# Fitting a helical minibinder to the loops of a cupin

This site on a cupin domain protein from Sulfitobacter sp. THAF37 poses a problem of mixed chemistry. Its loops bring together acidic, basic and nonpolar side chains and exposed backbone, all of which a 94-residue helical minibinder must accommodate. Every structure and binding outcome here is a computer prediction, not a measurement.

Target sequence: MVRRGARRTIGSNMAGLVEELLSPDLTDDFEVVHSTFQPHSRITDSVIRPTQEVGYLVSGQLEVEIEGTTHLLTPGDSFRVRGEAFRWANPFDTPAVAIWVIAPPVY

Starting binder: SGLSKRERAEQERREALAKLRRHMSRIQRRIAERVEEEYKMLPGGGDEERARREIRERLEAEKESFYEELYRTMVEKHPRHAEELREVYEEMRQ

This is the structural model for those sequences.
């Protein structure tokens, strides 16, 4: 079990993205991540990971670019990144919150 | 589902040791990638050697924190195999 106040922060806090592990420990062959995308933040370069990832937007709005195609996400939307080039932007005034399932775990 | 109790215990042992190796390798690879990513974000000029050293030290500490949590959890889940898990852990940390 992991309580909200005891989550492990992962990644680097670059470009306004804050990532926290929802996985209760590091022993699964996947990870579950809580991501907060700060207002008016973005990454400029696309990233590619050797993973299968599914994201679900909990709150706010988020622009994502997957293999060159841009999508506007609203709460309740889900999307997949499976080795495609991925880029995101939150050009809005509110944080965006998403949950990710990522396999294998990359931290 | 015809595995005996002894066969299940041996399978558990093999899977636990392999999992520890895989997860430690993933952590090490990711930390190395993050070091390189942060190097690229340095502004250039100034005391670049000190800045690089600070990045490495911070990310090494993070790696050790992940390693310790992973190891502790693996031993908690597989107490019968604690000694073998310790051997793999120490080997992989070198």
């Amino acid at each position: 079990m992991v309580r909200r106040g005891a989550r492990r922060t992962i990644g680097s806090n670059m470009a306004g993205l804050v990532e926290e592990l929802l996985s209760p420990d590091l022993t699964d062959d996947f990870e579950v991540v809580h991501s907060t995308f700060q207002p008016h933040s973005r990454i400029t370069d696309s990233v590619i990971r050797p993973t299968q990832e599914v994201g679900y937007l909990v709150s706010g709005q988020l622009e994502v670019e997957i293999e060159g195609t841009t999508h506007l996400l609203t709460p309740g939307d889900s999307f997949r990144v499976r080795g495609e080039a991925f880029r995101w932007a939150n050009p809005f005034d509110t944080p965006a919150v998403a949950i990710w399932v990522i396999a294998p775990p990359v931290y | 589902s015809g595995l005996s109790k002894r066969e299940r215990a041996e399978q558990e042992r093999r899977e636990a040791l392999a999992k520890l190796r895989r997860h430690m390798s993933r952590i090490q690879r990711r930390i190395a990638e993050r070091v390189e990513e942060e190097y690229k974000m340095l502004p250039g000029g100034g005391d670049e050697e000190r800045a690089r050293r600070e990045i490495r030290e911070r990310l090494e500490a993070e790696k050790e924190s992940f390693y310790e949590e992973l190891y502790r959890t693996m031993v908690e889940k597989h107490p019968r195999h604690a000694e073998e898990l310790r051997e793999v852990y120490e080997e992989m940390r070198q």

Each trial makes replacements in the binder and is compared with the template, meaning the best design so far.

## Trial 1

Problem: Binder Lys19, in helix 1, rests against target Thr27 and hydrogen-bonds to its backbone. What follows from changing lysine 19 to arginine?

Solution: The replacement is computed to be neutral, so the template stays. Arg19 keeps these contacts and adds a salt bridge to target Asp29. Either positive side chain apparently serves.

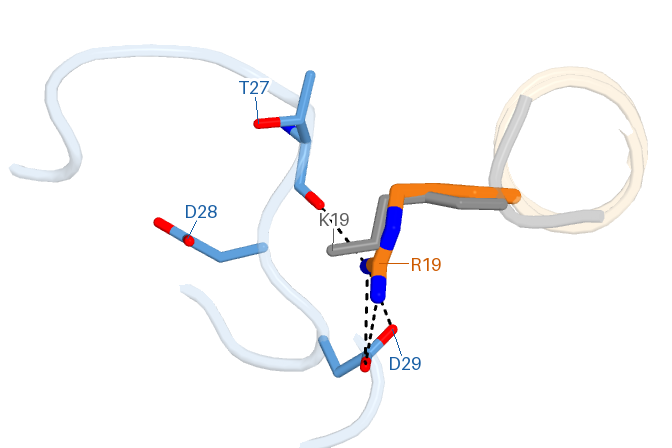
Lysine 19 (gray) to arginine (orange), with target Thr27, Asp28 and Asp29 in blue. Here and below, any dashes link polar atoms that lie close in one sampled model; only those that persist from model to model count as bonds in the text.

## Trial 2

Problem: At the same contact with target Thr27, how does lysine 19 to glutamate fare?

Solution: It is computed to be strongly unfavorable and is dropped. No reliable binding arrangement emerges. Glutamate cannot donate lysine's hydrogen bond, and the target's nearby aspartates probably repel it.

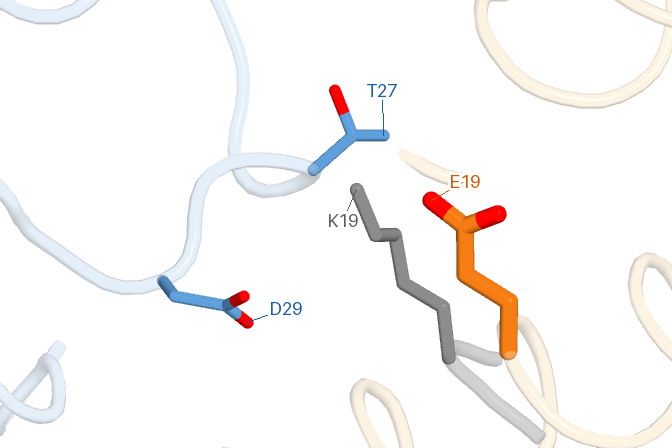
Lysine 19 to glutamate, beside target Thr27 and Asp29.

## Trial 3

Problem: Binder Arg26 lies against target Pro104 and Pro105, Glu69 pairs with target Arg8 and touches Leu26, and binder Met74 meets target Thr27. What comes of combining arginine 26 to phenylalanine, glutamate 69 to tyrosine and methionine 74 to asparagine?

Solution: The combination is computed to be highly unfavorable and is discarded. The binder's placement becomes uncertain. Losing the salt bridge may contribute, but no single replacement can be blamed.

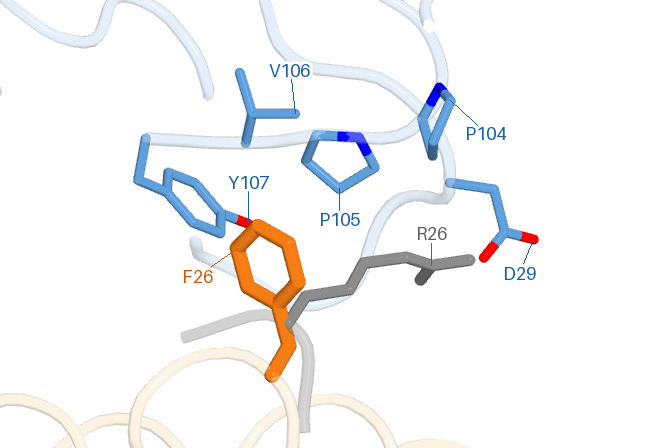
Arginine 26 to phenylalanine, overlaid on the earlier design's pose near target Pro104, Pro105 and Tyr107.

## Trial 4

Problem: Binder Lys19 bonds to target Thr27, Ile27 touches target Tyr107, and Glu37 only grazes target Met14. How do lysine 19 to methionine, isoleucine 27 to threonine and glutamate 37 to arginine fare together?

Solution: They are computed to be strongly unfavorable, and the template stands. The complex cannot be modelled confidently. A lost hydrogen bond donor and reduced nonpolar surface are plausible causes that this trial cannot separate.

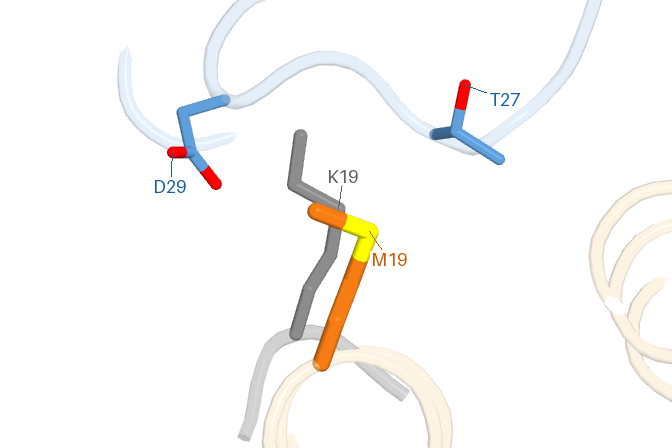
Lysine 19 to methionine, with target Thr27 and Asp29.

## Trial 5

Problem: Binder Leu70, in helix 2, sits against target Leu26 and Thr27. What does changing leucine 70 to phenylalanine do?

Solution: The effect is computed to be very unfavorable, so leucine remains. There is no dependable pose to inspect. Since both residues are hydrophobic, the likely difficulty is fitting a larger, rigid ring against this loop.

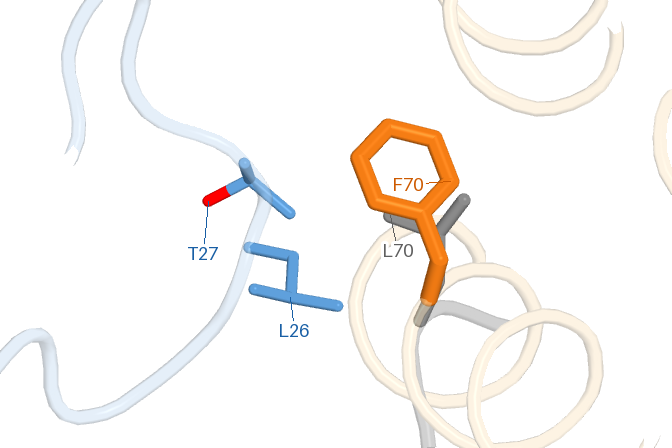
Leucine 70 to phenylalanine, near target Leu26 and Thr27.

## Trial 6

Problem: Binder Thr73, in helix 2, contacts target Asp25 and Thr27. How does threonine 73 to serine compare?

Solution: It is computed to make little difference and is not adopted. Ser73 touches only target Asp25, while binder Lys77 settles against target Thr27. Threonine's methyl group seems dispensable.

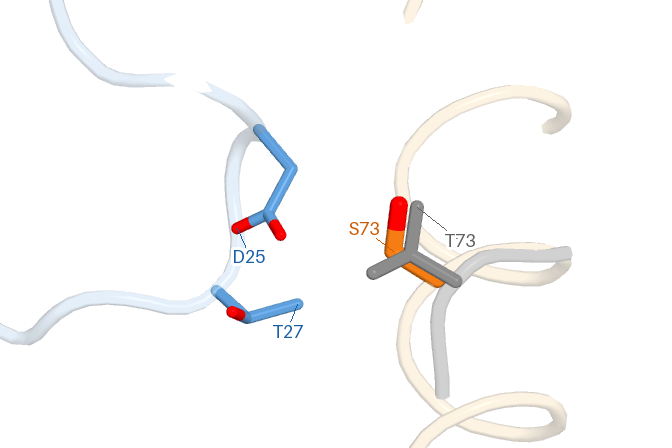
Threonine 73 to serine, with target Asp25 and Thr27.

## Trial 7

Problem: Binder Phe66, in helix 2, lies among target Arg8, Ile10, Leu26 and Tyr107. What follows from phenylalanine 66 to methionine?

Solution: This replacement is computed to be favorable and enters the template. Met66 keeps those neighbors except Ile10, and binder His23 loses its hydrogen bond to the backbone of target Leu26. These losses do not explain the gain, although a flexible chain may fit the uneven surface more easily than a ring.

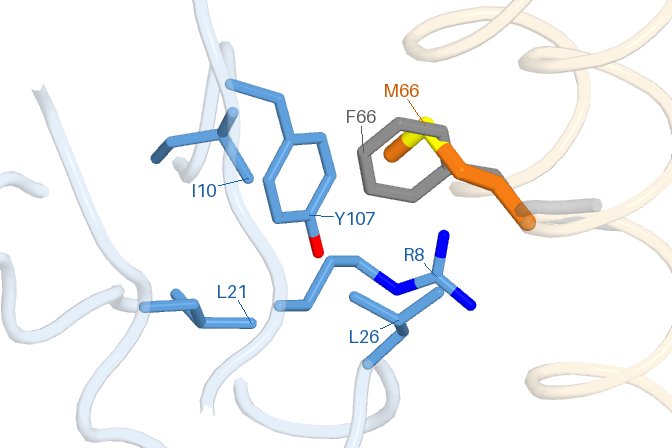
Phenylalanine 66 to methionine, among target Arg8, Ile10, Leu26 and Tyr107.

## Trial 8

Problem: Binder Arg26, in helix 1, leans on target Pro104 and Pro105. What is the effect of arginine 26 to isoleucine?

Solution: The change is computed to be favorable and is carried forward. Ile26 contacts target Pro105, Val106 and Tyr107, while binder His23 switches its hydrogen bond from the backbone of target Asp28 to that of Leu26. The largely nonpolar patch around the prolines probably prefers an uncharged partner.

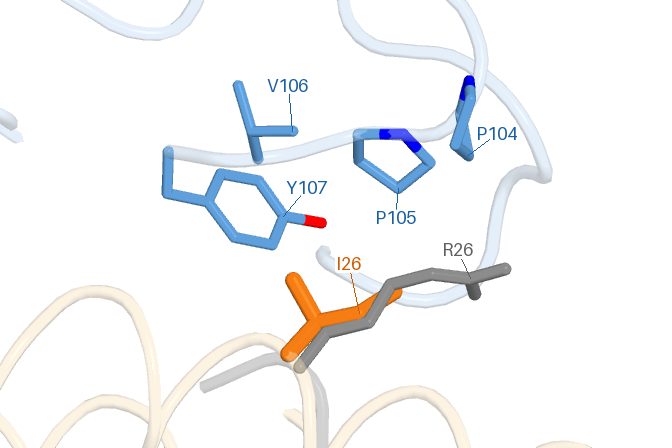
Arginine 26 to isoleucine, beside target Pro104, Pro105, Val106 and Tyr107.

## Trial 9

Problem: Binder His23 bonds to the backbone of target Leu26 and touches Thr27. Binder Glu69 meets target Arg8 and Leu26, and binder Thr73 meets target Asp25 and Thr27. What comes of histidine 23 to asparagine, glutamate 69 to valine and threonine 73 to arginine?

Solution: Together they are computed to be strongly unfavorable, and none is kept. The binder has no convincing placement. Valine cannot form the salt bridge to target Arg8, and arginine may crowd the loop, but their individual effects are unknown.

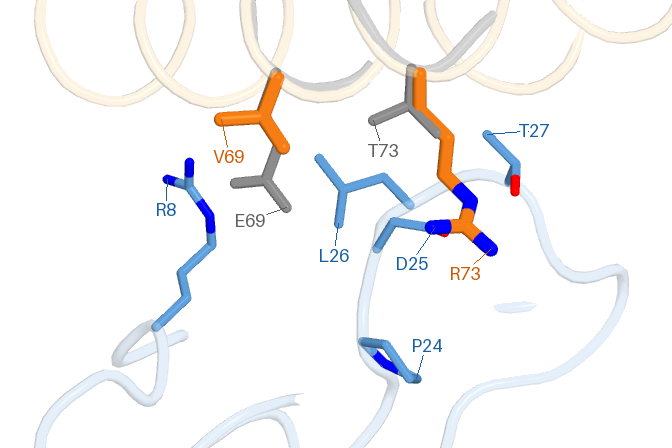
Threonine 73 to arginine and glutamate 69 to valine, overlaid on the earlier design's pose near target Arg8, Asp25, Leu26 and Thr27.

## Trial 10

Problem: Binder Arg34 touches target Gly11 and bonds to its backbone. Binder Glu69 still meets target Arg8 and Leu26, and binder Thr73 target Asp25 and Thr27. How do arginine 34 to methionine, glutamate 69 to aspartate and threonine 73 to serine fare together?

Solution: The set is computed to be favorable, and all three join the template. Met34 rests on target Gly11 without the hydrogen bond, Asp69 keeps only the salt bridge to target Arg8, and Ser73 touches target Asp25. Binder Glu62 gains a salt bridge to target Arg8, while binder Arg30 leaves target Val106. Fuller charge pairing may help, but no replacement earns sole credit, and Ser73 alone is neutral in trial 6.

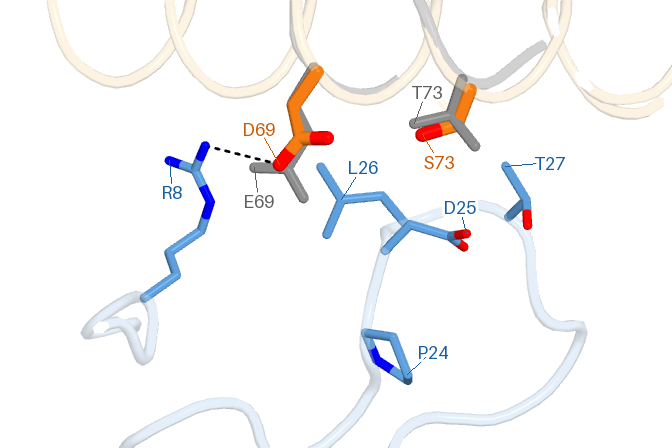
Glutamate 69 to aspartate and threonine 73 to serine, with target Arg8, Asp25, Leu26 and Thr27.

## Trial 11

Problem: Binder Ser25, in helix 1, has no lasting contact with the target. What does serine 25 to glycine do?

Solution: The result is computed to be neutral, and serine stays. Gly25 also makes no regular contact, and glycine's tendency to loosen helices has no evident cost here.

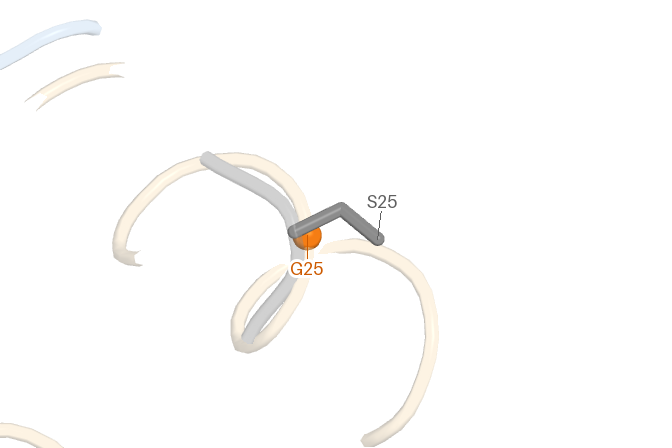
Serine 25 to glycine, with no target residue close enough to draw.

## Trial 12

Problem: Binder Arg30, in helix 1, lies against target Tyr107 and hydrogen-bonds to its backbone. How does arginine 30 to leucine fare?

Solution: Leucine is computed to be highly unfavorable and is rejected. The prediction yields no trustworthy complex. This position probably depends on arginine's reach and hydrogen bonding, both of which leucine lacks.

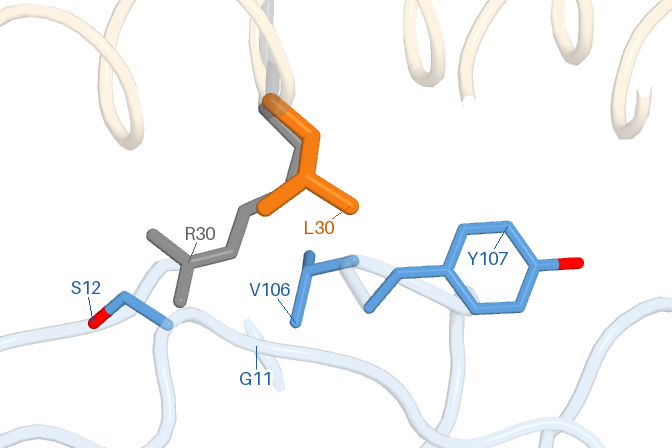
Arginine 30 to leucine, overlaid on the earlier design's pose near target Gly11, Ser12, Val106 and Tyr107.

## Trial 13

Problem: Binder His23, in helix 1, bonds to the backbone of target Leu26 and touches Thr27. What follows from histidine 23 to phenylalanine?

Solution: It is computed to be unfavorable, so histidine is retained. Phe23 touches target Leu26, Thr27, Asp28 and Pro105, but the hydrogen bond disappears and binder Ile26 loses contact with target Pro105. Broader packing apparently cannot make up for a well-placed polar ring.

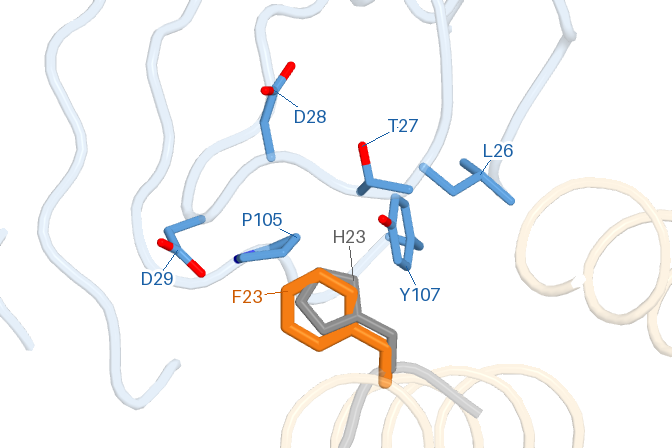
Histidine 23 to phenylalanine, among target Leu26, Thr27, Asp28 and Pro105.

## Trial 14

Problem: His81 sits in a binder loop without persistent target contact. What is the effect of histidine 81 to phenylalanine?

Solution: The template is unchanged, as the replacement is computed to be neutral. Phe81 does not engage the target either, which probably explains the result.

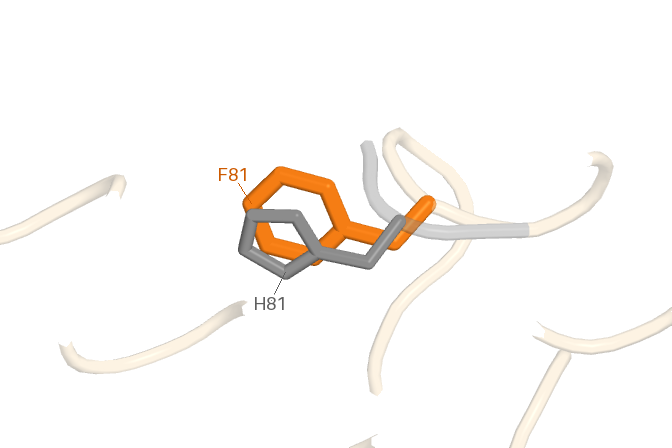
Histidine 81 to phenylalanine, with no target residue within drawing range.

## Trial 15

Problem: Binder Glu87, in helix 3, has no regular partner on the target. How does glutamate 87 to alanine compare?

Solution: Alanine is computed to be about equivalent and is not taken up. It also lacks a partner, suggesting that this charge matters little to the interface.

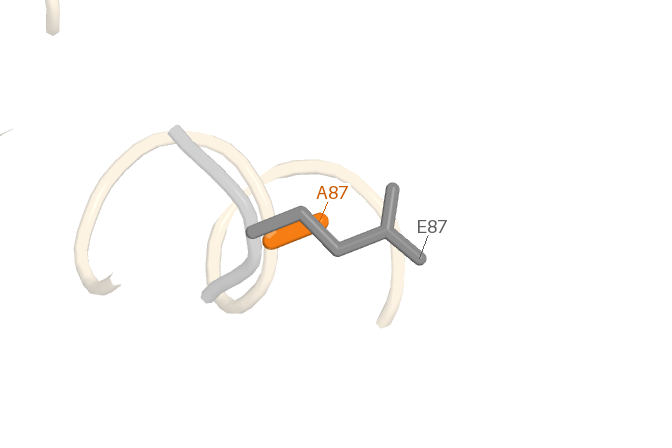
Glutamate 87 to alanine, with no target residue near enough to show.

## Trial 16

Problem: Binder Met34, in helix 1, rests on target Gly11. What does methionine 34 to tyrosine do?

Solution: The change is computed to be neutral, so methionine stays. Tyr34 bonds to the backbones of target Gly11 and Tyr107 and touches Gly11 and Ser12. Binder Arg30 regains target Val106, and binder Glu38 reaches target Ser12. The added contacts bring no clear benefit, perhaps because burying polar groups costs them their bonds to water.

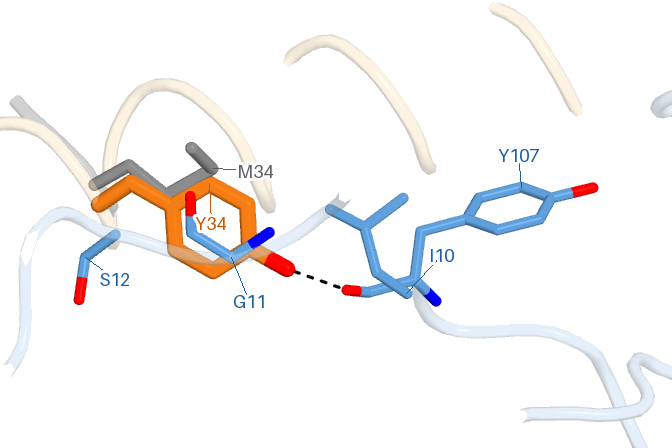
Methionine 34 to tyrosine, near target Ile10, Gly11, Ser12 and Tyr107.

## Trial 17

Problem: Binder Ser65, in helix 2, hydrogen-bonds to target Arg8. What comes of serine 65 to aspartate?

Solution: It is computed to have little effect and is set aside. Asp65 forms a salt bridge with target Arg8, but binder Glu62 and Asp69 already do so in the template, so another acid may be redundant.

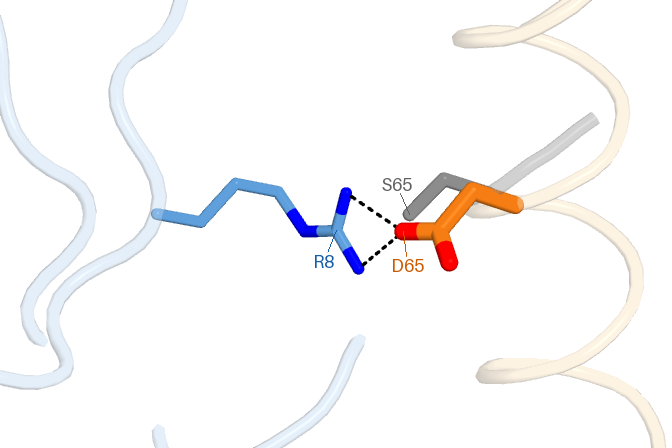
Serine 65 to aspartate, beside target Arg8.

## Trial 18

Problem: Binder Ile26 contacts target Pro105, Val106 and Tyr107. How does isoleucine 26 to tyrosine fare?

Solution: The two are computed to be comparable, and isoleucine remains. Tyr26 covers target Pro104, Pro105 and Tyr107. Either uncharged side chain seems to offer suitable nonpolar surface.

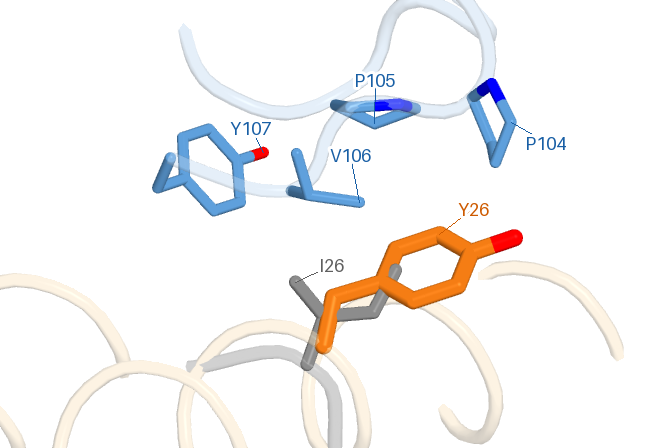
Isoleucine 26 to tyrosine, with target Pro104, Pro105, Val106 and Tyr107.

## The resulting design

The best design overall is the template from trial 10. It carries arginine 26 to isoleucine, arginine 34 to methionine, phenylalanine 66 to methionine, glutamate 69 to aspartate and threonine 73 to serine. Its binding is computed to be far more favorable than that of the starting design, and its interface is modelled with confidence.

Final binder: SGLSKRERAEQERREALAKLRRHMSIIQRRIAEMVEEEYKMLPGGGDEERARREIRERLEAEKESMYEDLYRSMVEKHPRHAEELREVYEEMRQ

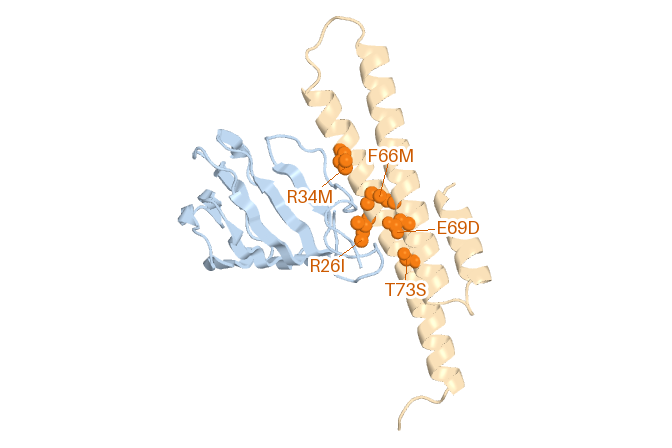
The final complex, with the target pale blue, the binder pale orange and side chains that differ from the start as orange spheres.

## What this target wants

Along the target's acidic loop, from Asp25 to Asp29, the predictions favor positive charges and hydrogen bond donors. These are lysine or arginine at binder position 19 and histidine at 23, supported by Lys77, which no trial varies. Elsewhere, they favor keeping binder Arg30 within reach of the backbone of target Tyr107. Target Arg8 is met by binder Glu62, Ser65 and Asp69, and a further acid there adds little.

For nonpolar packing, the predictions favor isoleucine or tyrosine at binder position 26, methionine over phenylalanine at 66, and leucine at 70. Position 34 accepts methionine or tyrosine, and 73 accepts serine or threonine. The replacements tried at the noncontacting positions 25, 81 and 87 change little.

The predictions argue against an acid at binder position 19, phenylalanine at 23 or 70, and leucine at 30. Both combinations that remove the acid at 69 also fare very poorly, though other replacements accompany that loss. Overall, they favor matching each side chain's charge, shape and hydrogen bonding to its patch of target over simply adding contacts.